Designing a minibinder for a bacterial nucleotidyltransferase domain

The starting design is a 91-residue minibinder that lays two helices against a bacterial polymerase beta nucleotidyltransferase domain-containing protein.

Target: MSKFGLKAEVIEQMNNVFSRFKNIEKVLIYGSRAKGNFRYNSDIDLSLLGAISYNDLLKIEMQLDDLLLPYKIDLSVFEKIENEDLKEHIRRVGKVFAC

Starting design: PPGETPEERKERLALLRWAIMQMVKRYYKHYKIAKDHPDEKQKKEQKEILKEPLETFEKFVKEYAKLAPYAKKHIEEMREMLKEVREGLAQ

Predicted starting complex, target first:
Amino acid sequence: MSKFGLKAEVIEQMNNVFSRFKNIEKVLIYGSRAKGNFRYNSDIDLSLLGAISYNDLLKIEMQLDDLLLPYKIDLSVFEKIENEDLKEHIRRVGKVFAC
Amino acid sequence: PPGETPEERKERLALLRWAIMQMVKRYYKHYKIAKDHPDEKQKKEQKEILKEPLETFEKFVKEYAKLAPYAKKHIEEMREMLKEVREGLAQ
């Protein structure tokens, strides 16, 4: 079964990474994959909820990169997003990727 | 992967090449943030974190070179980025 246009094994590999970081409360997916209008080459747009430091973000990104998935992964910490239009977009269209 | 057509394989490999380049560029950007960090404790901590994946990114560039040997400019750019990181993290 696939969600967001991603195979189950891809989602499982990514969730294994997120599970290593106890301060991640929730992972939201947004953008075309959340809206359902994605293409095979669409980015994976994710925002992390929780008390996540910049140094934690570095570690998470690098562990996702180590999976060497054929996707561009865009990762942010929701509470640290300065662009309010982006935060509102994520609130509106974001779906739970992991919790 | 099972059931993958030749066209699907070509598209997946192109996306993988693109992903590798984006990963290396992002890693380099993080290195530049760390090296110029105004707080010495954060600079040191971030440099230690960045040491872990360096060998892996060098391996990714070798993989990129196998997938796209004609992309000499992109390969050289990534090699120069990783050389700078290696030299800077060794200090």

Binder helix 1 runs from the target's loop residues L68, P70 and Y71 to its helical residues D65, E61 and Y54. Helix 2 lies alongside, touching target N55, M62 and D65. All structures and binding effects here are computed predictions, with nothing measured experimentally.

Each design mutates the template, the best design so far. Residues belong to the binder unless marked as the target's.

1. Problem: Are P to L at position 53 and F to T at position 57 likely to strengthen binding? Solution: No, they probably weaken it greatly. In the template, P53 rests on target M62 and F57 on target D65. The variant cannot be placed reliably, so its contacts are unknown.

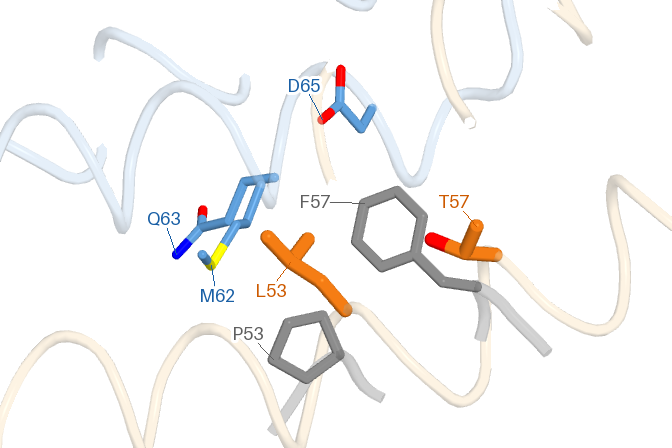
Positions 53 (P to L) and 57 (F to T) overlaid on the template pose near target M62 and D65, with old side chains gray, new ones orange and target residues blue. The close-ups each come from a single predicted structure, whose polar contacts are dashed; the text goes by what most predictions agree on, which may be fewer bonds.

2. Problem: Do E to F at position 11, L to F at position 16 and I to L at position 33 reduce predicted affinity? Solution: Yes, sharply. E11 originally meets target Y40, L16 meets target L68 and P70, and I33 grazes target Y54. No dependable pose emerges to show which mutation hurts.

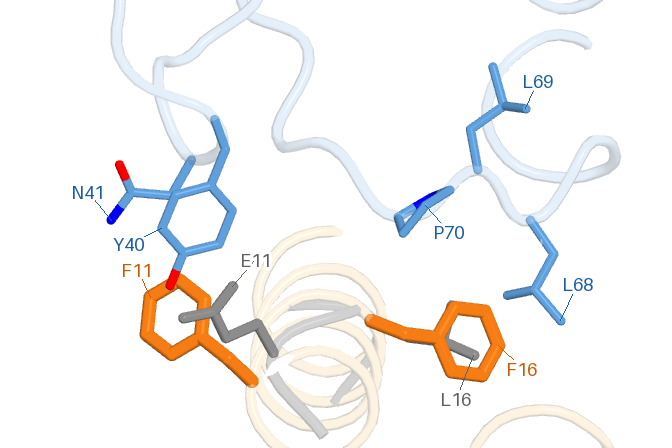
Positions 11 (E to F) and 16 (L to F) overlaid on the template pose near target Y40, L68 and P70.

3. Problem: How do L to K at position 15 and I to F at position 33 affect binding? Solution: Predicted strength falls steeply. Like leucine, K15 touches target P70 and Y71, but it trades target N41 for a backbone hydrogen bond to target Y40. F33 settles on target Y54, while Q42 loses its bond to target N55. Partly burying lysine's charge may outweigh the gains.

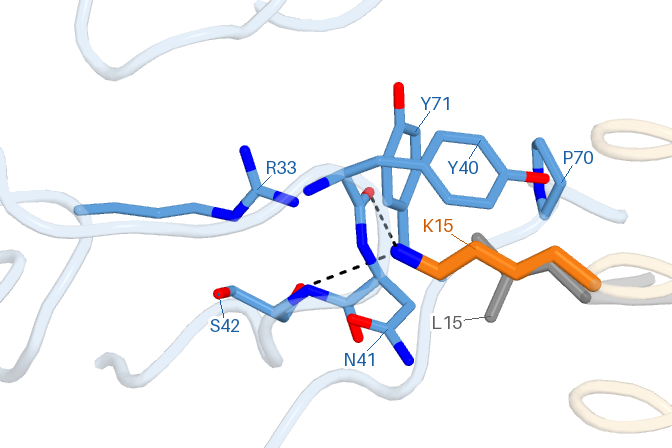
L to K at position 15, near target Y40, P70 and Y71.

4. Problem: Do P to N at position 1, L to K at position 15 and A to Q at position 19 improve complementarity? Solution: No, modelled binding worsens greatly. P1 has no steady contact, whereas L15 and A19 both touch target P70. Their replacements are the likelier culprits, though the variant's placement is uncertain.

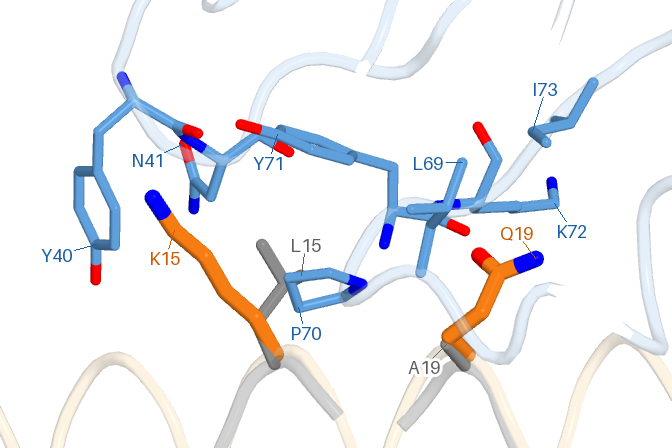
Positions 15 (L to K) and 19 (A to Q) overlaid on the template pose near target P70 and Y71.

5. Problem: Is binding enhanced by F to R at position 57 and F to N at position 60? Solution: Yes, it is predicted to be. F57 lay against target D65, while R57 forms a salt bridge with target D66 and hydrogen bonds to the target's M62 backbone. Positive charge plausibly suits this acidic patch, although N60, which only grazes target L68, is not tested separately. This becomes the template.

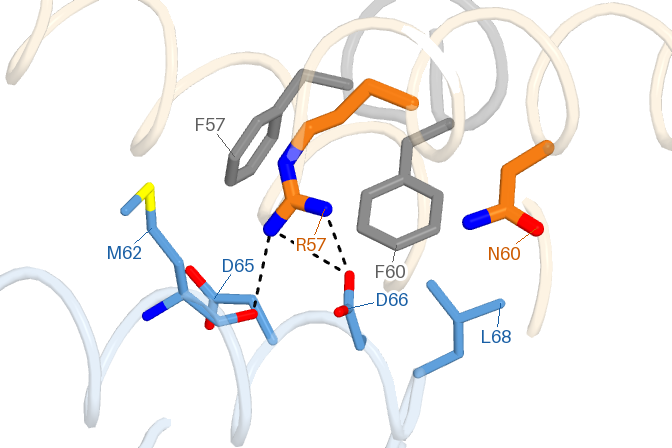
Positions 57 (F to R) and 60 (F to N), near target M62, D66 and L68.

6. Problem: Are A to Q at position 19 and R to L at position 57 predicted to improve on the template? Solution: No, they are a large step backward. Q19 adds hydrogen bonds to the target backbone at L68 and L69, but L57 loses both of arginine's polar contacts, and I20 leaves target L68. The new bonds apparently cannot compensate.

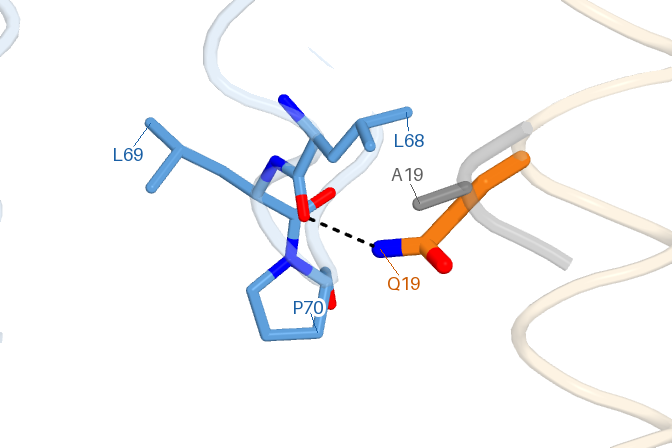
A to Q at position 19, near target L68 and L69.

7. Problem: Is I to V at both positions 20 and 33 likely to strengthen binding? Solution: No, it is probably neutral. V20 still rests on target L68 and V33 still skims target Y54, so the extra carbons seem dispensable. The template stays.

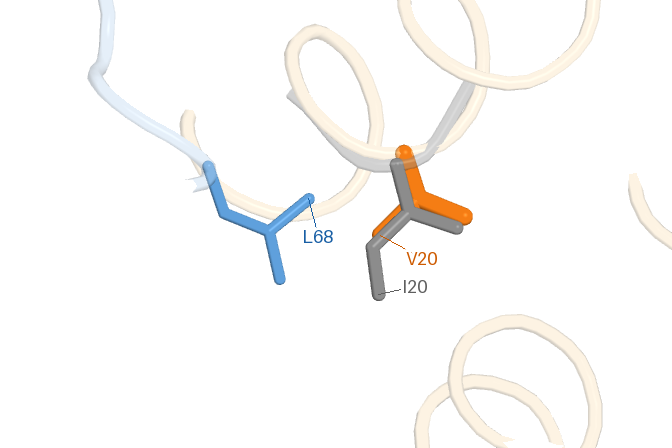
I to V at position 20, beside target L68.

8. Problem: Do I to V at position 20 and M to K at position 23 reduce predicted affinity? Solution: Yes, they do. K23 gains a salt bridge to target D66 but gives up methionine's contact with target L68, which V20 now scarcely reaches. Since V20 was tolerated before, lysine is the likelier cause.

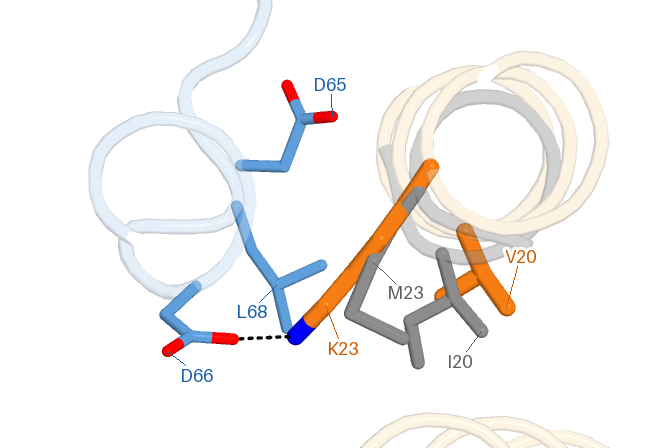
Positions 20 (I to V) and 23 (M to K), near target D65, D66 and L68.

9. Problem: What is the impact of W to Y at position 18 and R to N at position 57? Solution: Computed binding strength drops sharply, and no reliable pose results. The template's W18 covers target P70, Y71 and K72. Tyrosine offers less surface, and neutral asparagine cannot reproduce the salt bridge to target D66; either could contribute.

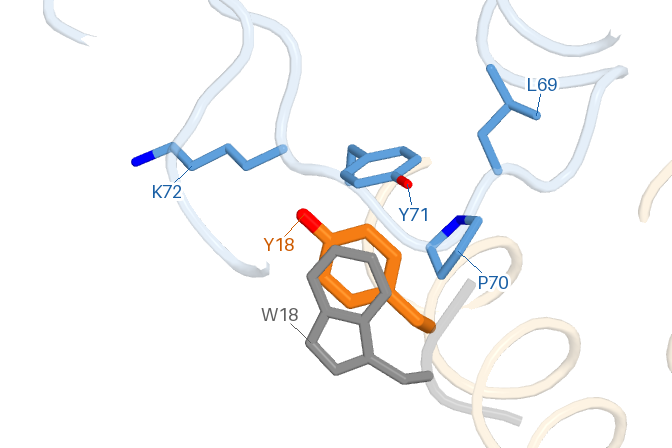
W to Y at position 18, overlaid on the template pose near target P70, Y71 and K72.

10. Problem: Do W to I at position 18 and M to A at position 23 improve the fit? Solution: Yes, predicted binding improves. I18 lets go of the target loop, and A23 keeps only target D65. Those losses do not explain the gain, but helix 1 may sit better: Q22 and R26 gain bonds to the target backbone at Y71 and I73, respectively. Both mutations carry forward.

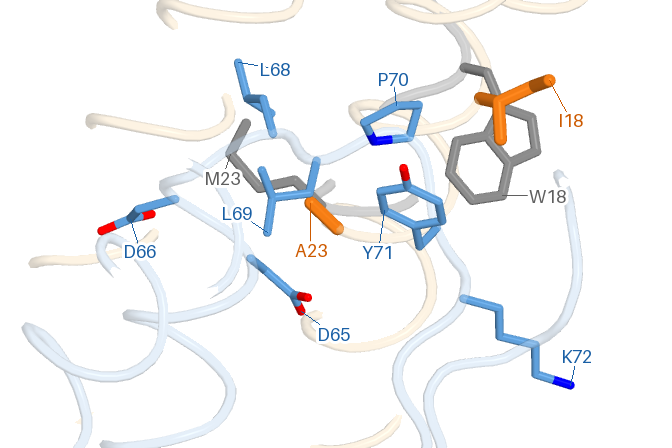
Positions 18 (W to I) and 23 (M to A), near target D65, L68 and P70.

11. Problem: Is binding enhanced by A to V at position 19, Y to L at position 27 and I to V at position 49? Solution: No, it is predicted to diminish. V19 keeps target L68, but L27 hardly reaches target M62 and V49 loses target N55. The backbone bonds from Q22 and R26 also vanish. Thinner packing along the target helix may be responsible.

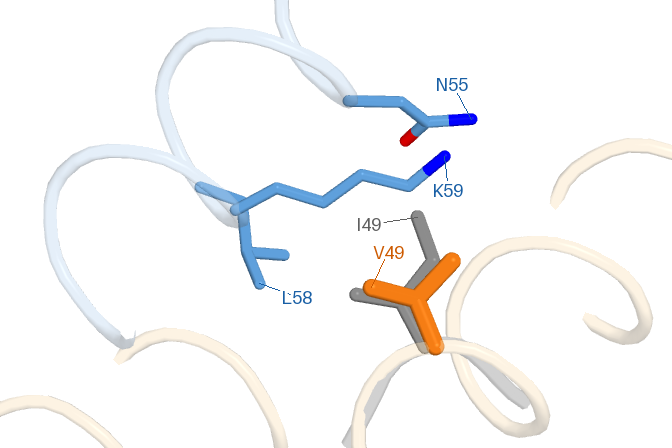
I to V at position 49, near target N55, L58 and K59.

12. Problem: Are I to W at position 18, R to N at position 26 and N to F at position 60 predicted to beat the template? Solution: Yes, they are an improvement. W18 again covers target P70, Y71 and K72, and F60 lies against target D66 and L68. N26 replaces salt bridges to target E61 and D65 with hydrogen bonds. Aromatic packing plausibly helps, though no mutation is isolated. All three enter the template.

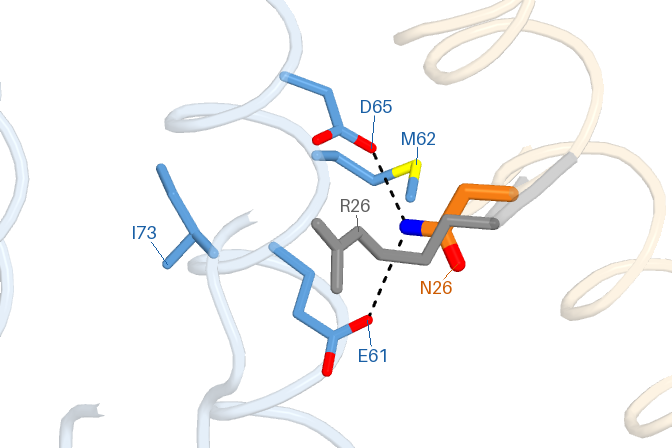
R to N at position 26, near target E61 and D65.

13. Problem: Are L to F at position 16 and L to D at position 50 likely to strengthen binding? Solution: No, they probably weaken it. F16 retains target L68, but D50 abandons target L58, and hydrogen bonds from N26, H30 and E45 are lost. A carboxylate is presumably a poor partner for leucine.

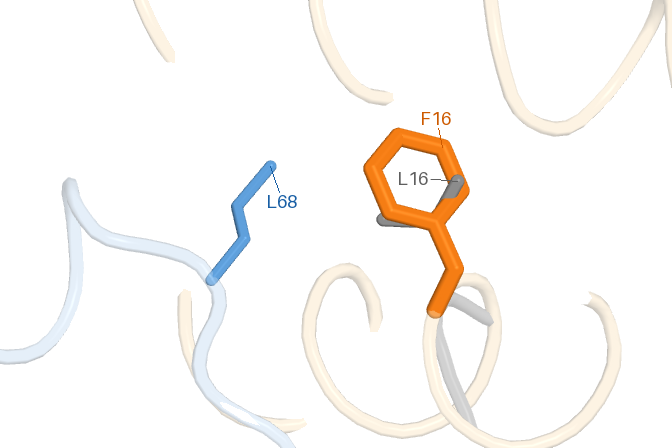
L to F at position 16, beside target L68.

14. Problem: Do H to I at position 30 and I to Q at position 33 reduce predicted affinity? Solution: No, it stays about level. I30 gives up histidine's hydrogen bonds to target Y54 and E61, keeps target L58 and adds target M62, perhaps an even trade. Q33 remains marginal. The template is unchanged.

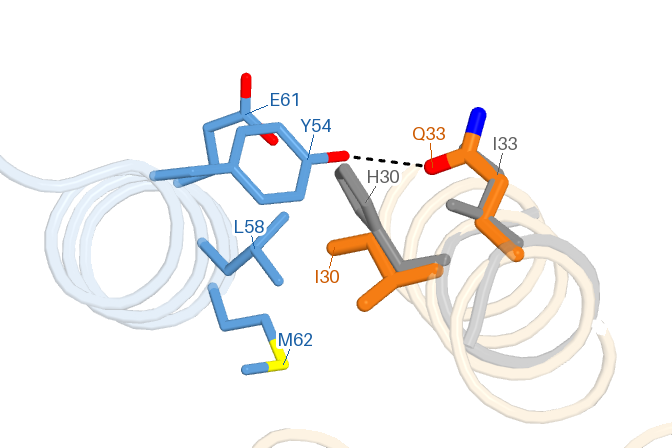
Positions 30 (H to I) and 33 (I to Q), near target Y54, L58 and M62.

15. Problem: How do P to R at position 53 and R to F at position 57 affect binding? Solution: Predicted strength decreases. R53 takes over the salt bridge to target D66, which F57 merely brushes, but the bond from position 57 to the target's M62 backbone disappears. Where the arginine sits seems to matter.

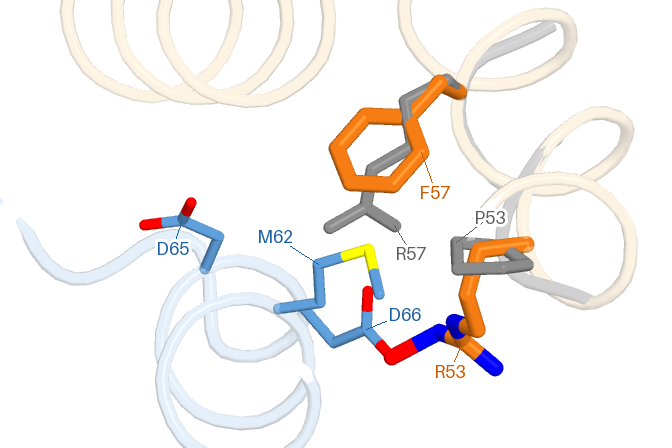
Positions 53 (P to R) and 57 (R to F), near target M62 and D66.

16. Problem: Do W to M at position 18, E to Y at position 45 and R to L at position 57 improve complementarity? Solution: No, modelled binding is far worse. The replaced side chains held the target's P70 loop, N55 and D66, respectively. With three changes and no trustworthy pose, the blame cannot be divided.

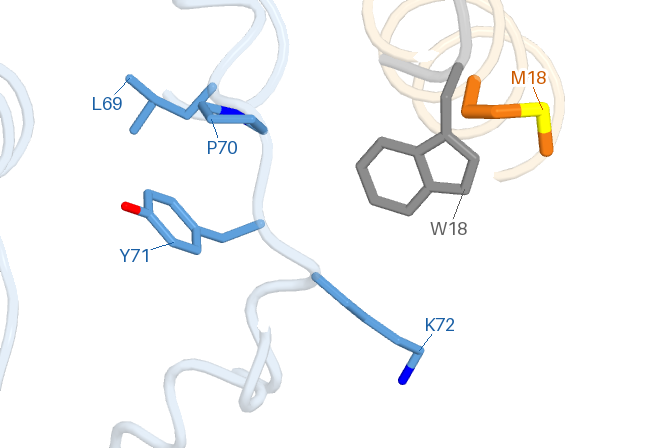
W to M at position 18, overlaid on the template pose near target P70, Y71 and K72.

17. Problem: Is binding enhanced by L to I at position 16 and L to Y at position 50? Solution: No, it is expected to diminish. I16 loses target L68, and Y50 shifts from target L58 to target M62. Bonds from N26 to target E61 and from H30 to target Y54 also go, suggesting that the new shapes unsettle the fit.

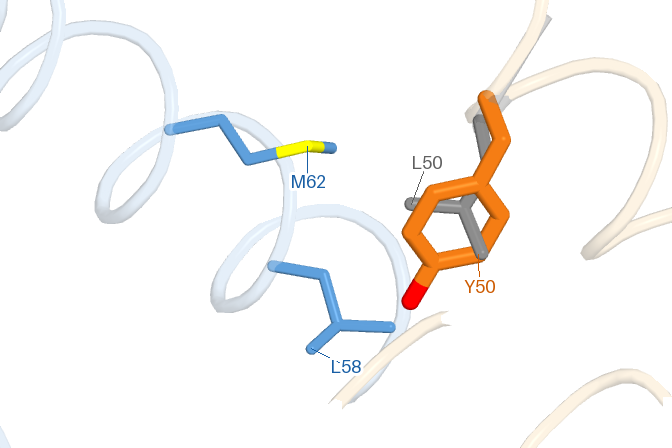
L to Y at position 50, near target L58 and M62.

18. Problem: Are E to K at position 11 and A to Q at position 19 predicted to improve on the template? Solution: No, they are a step backward. K11 loses a faint contact with target Y40. Q19 again bonds to the target backbone at L68 and L69, and touches target P70 while W18 loses it. Glutamine may crowd this loop.

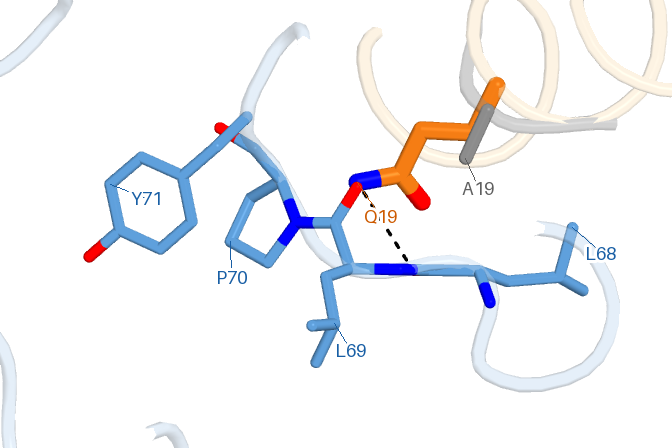
A to Q at position 19, near target L68, L69 and P70.

Design 12 is the best overall, with a confidently modelled interface and far better predicted binding than the start. Its net mutations are M to A at position 23, R to N at position 26 and F to R at position 57.

Final design: PPGETPEERKERLALLRWAIMQAVKNYYKHYKIAKDHPDEKQKKEQKEILKEPLETREKFVKEYAKLAPYAKKHIEEMREMLKEVREGLAQ

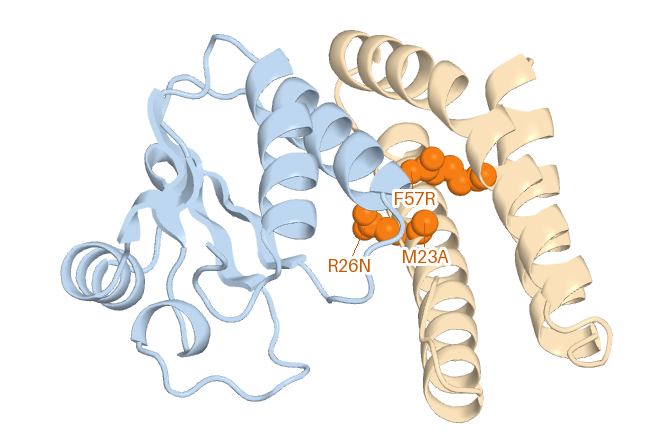
The final complex, with the target pale blue, the binder pale orange and side chains that differ from the start as orange spheres.

Against the target's acidic patch, the predictions favor arginine at position 57, reaching target D66 and the M62 backbone. Every design that replaces it fares worse, though always alongside other mutations. Nearby, the favored design has a small A23 and a polar N26 facing target D65.

They also favor nonpolar cover for the target's L68 to K72 loop, from L15, L16, W18, a small A19, isoleucine or valine at position 20, and F60, although neither aromatic is indispensable. Y27, I49, L50 and P53 cover target L58 and M62, and position 30 accepts histidine or isoleucine. Designs with lysine at position 15 or 23, a larger residue at 19, or replacements for L16 and L50 are all predicted to bind less well, even when they add a hydrogen bond or salt bridge.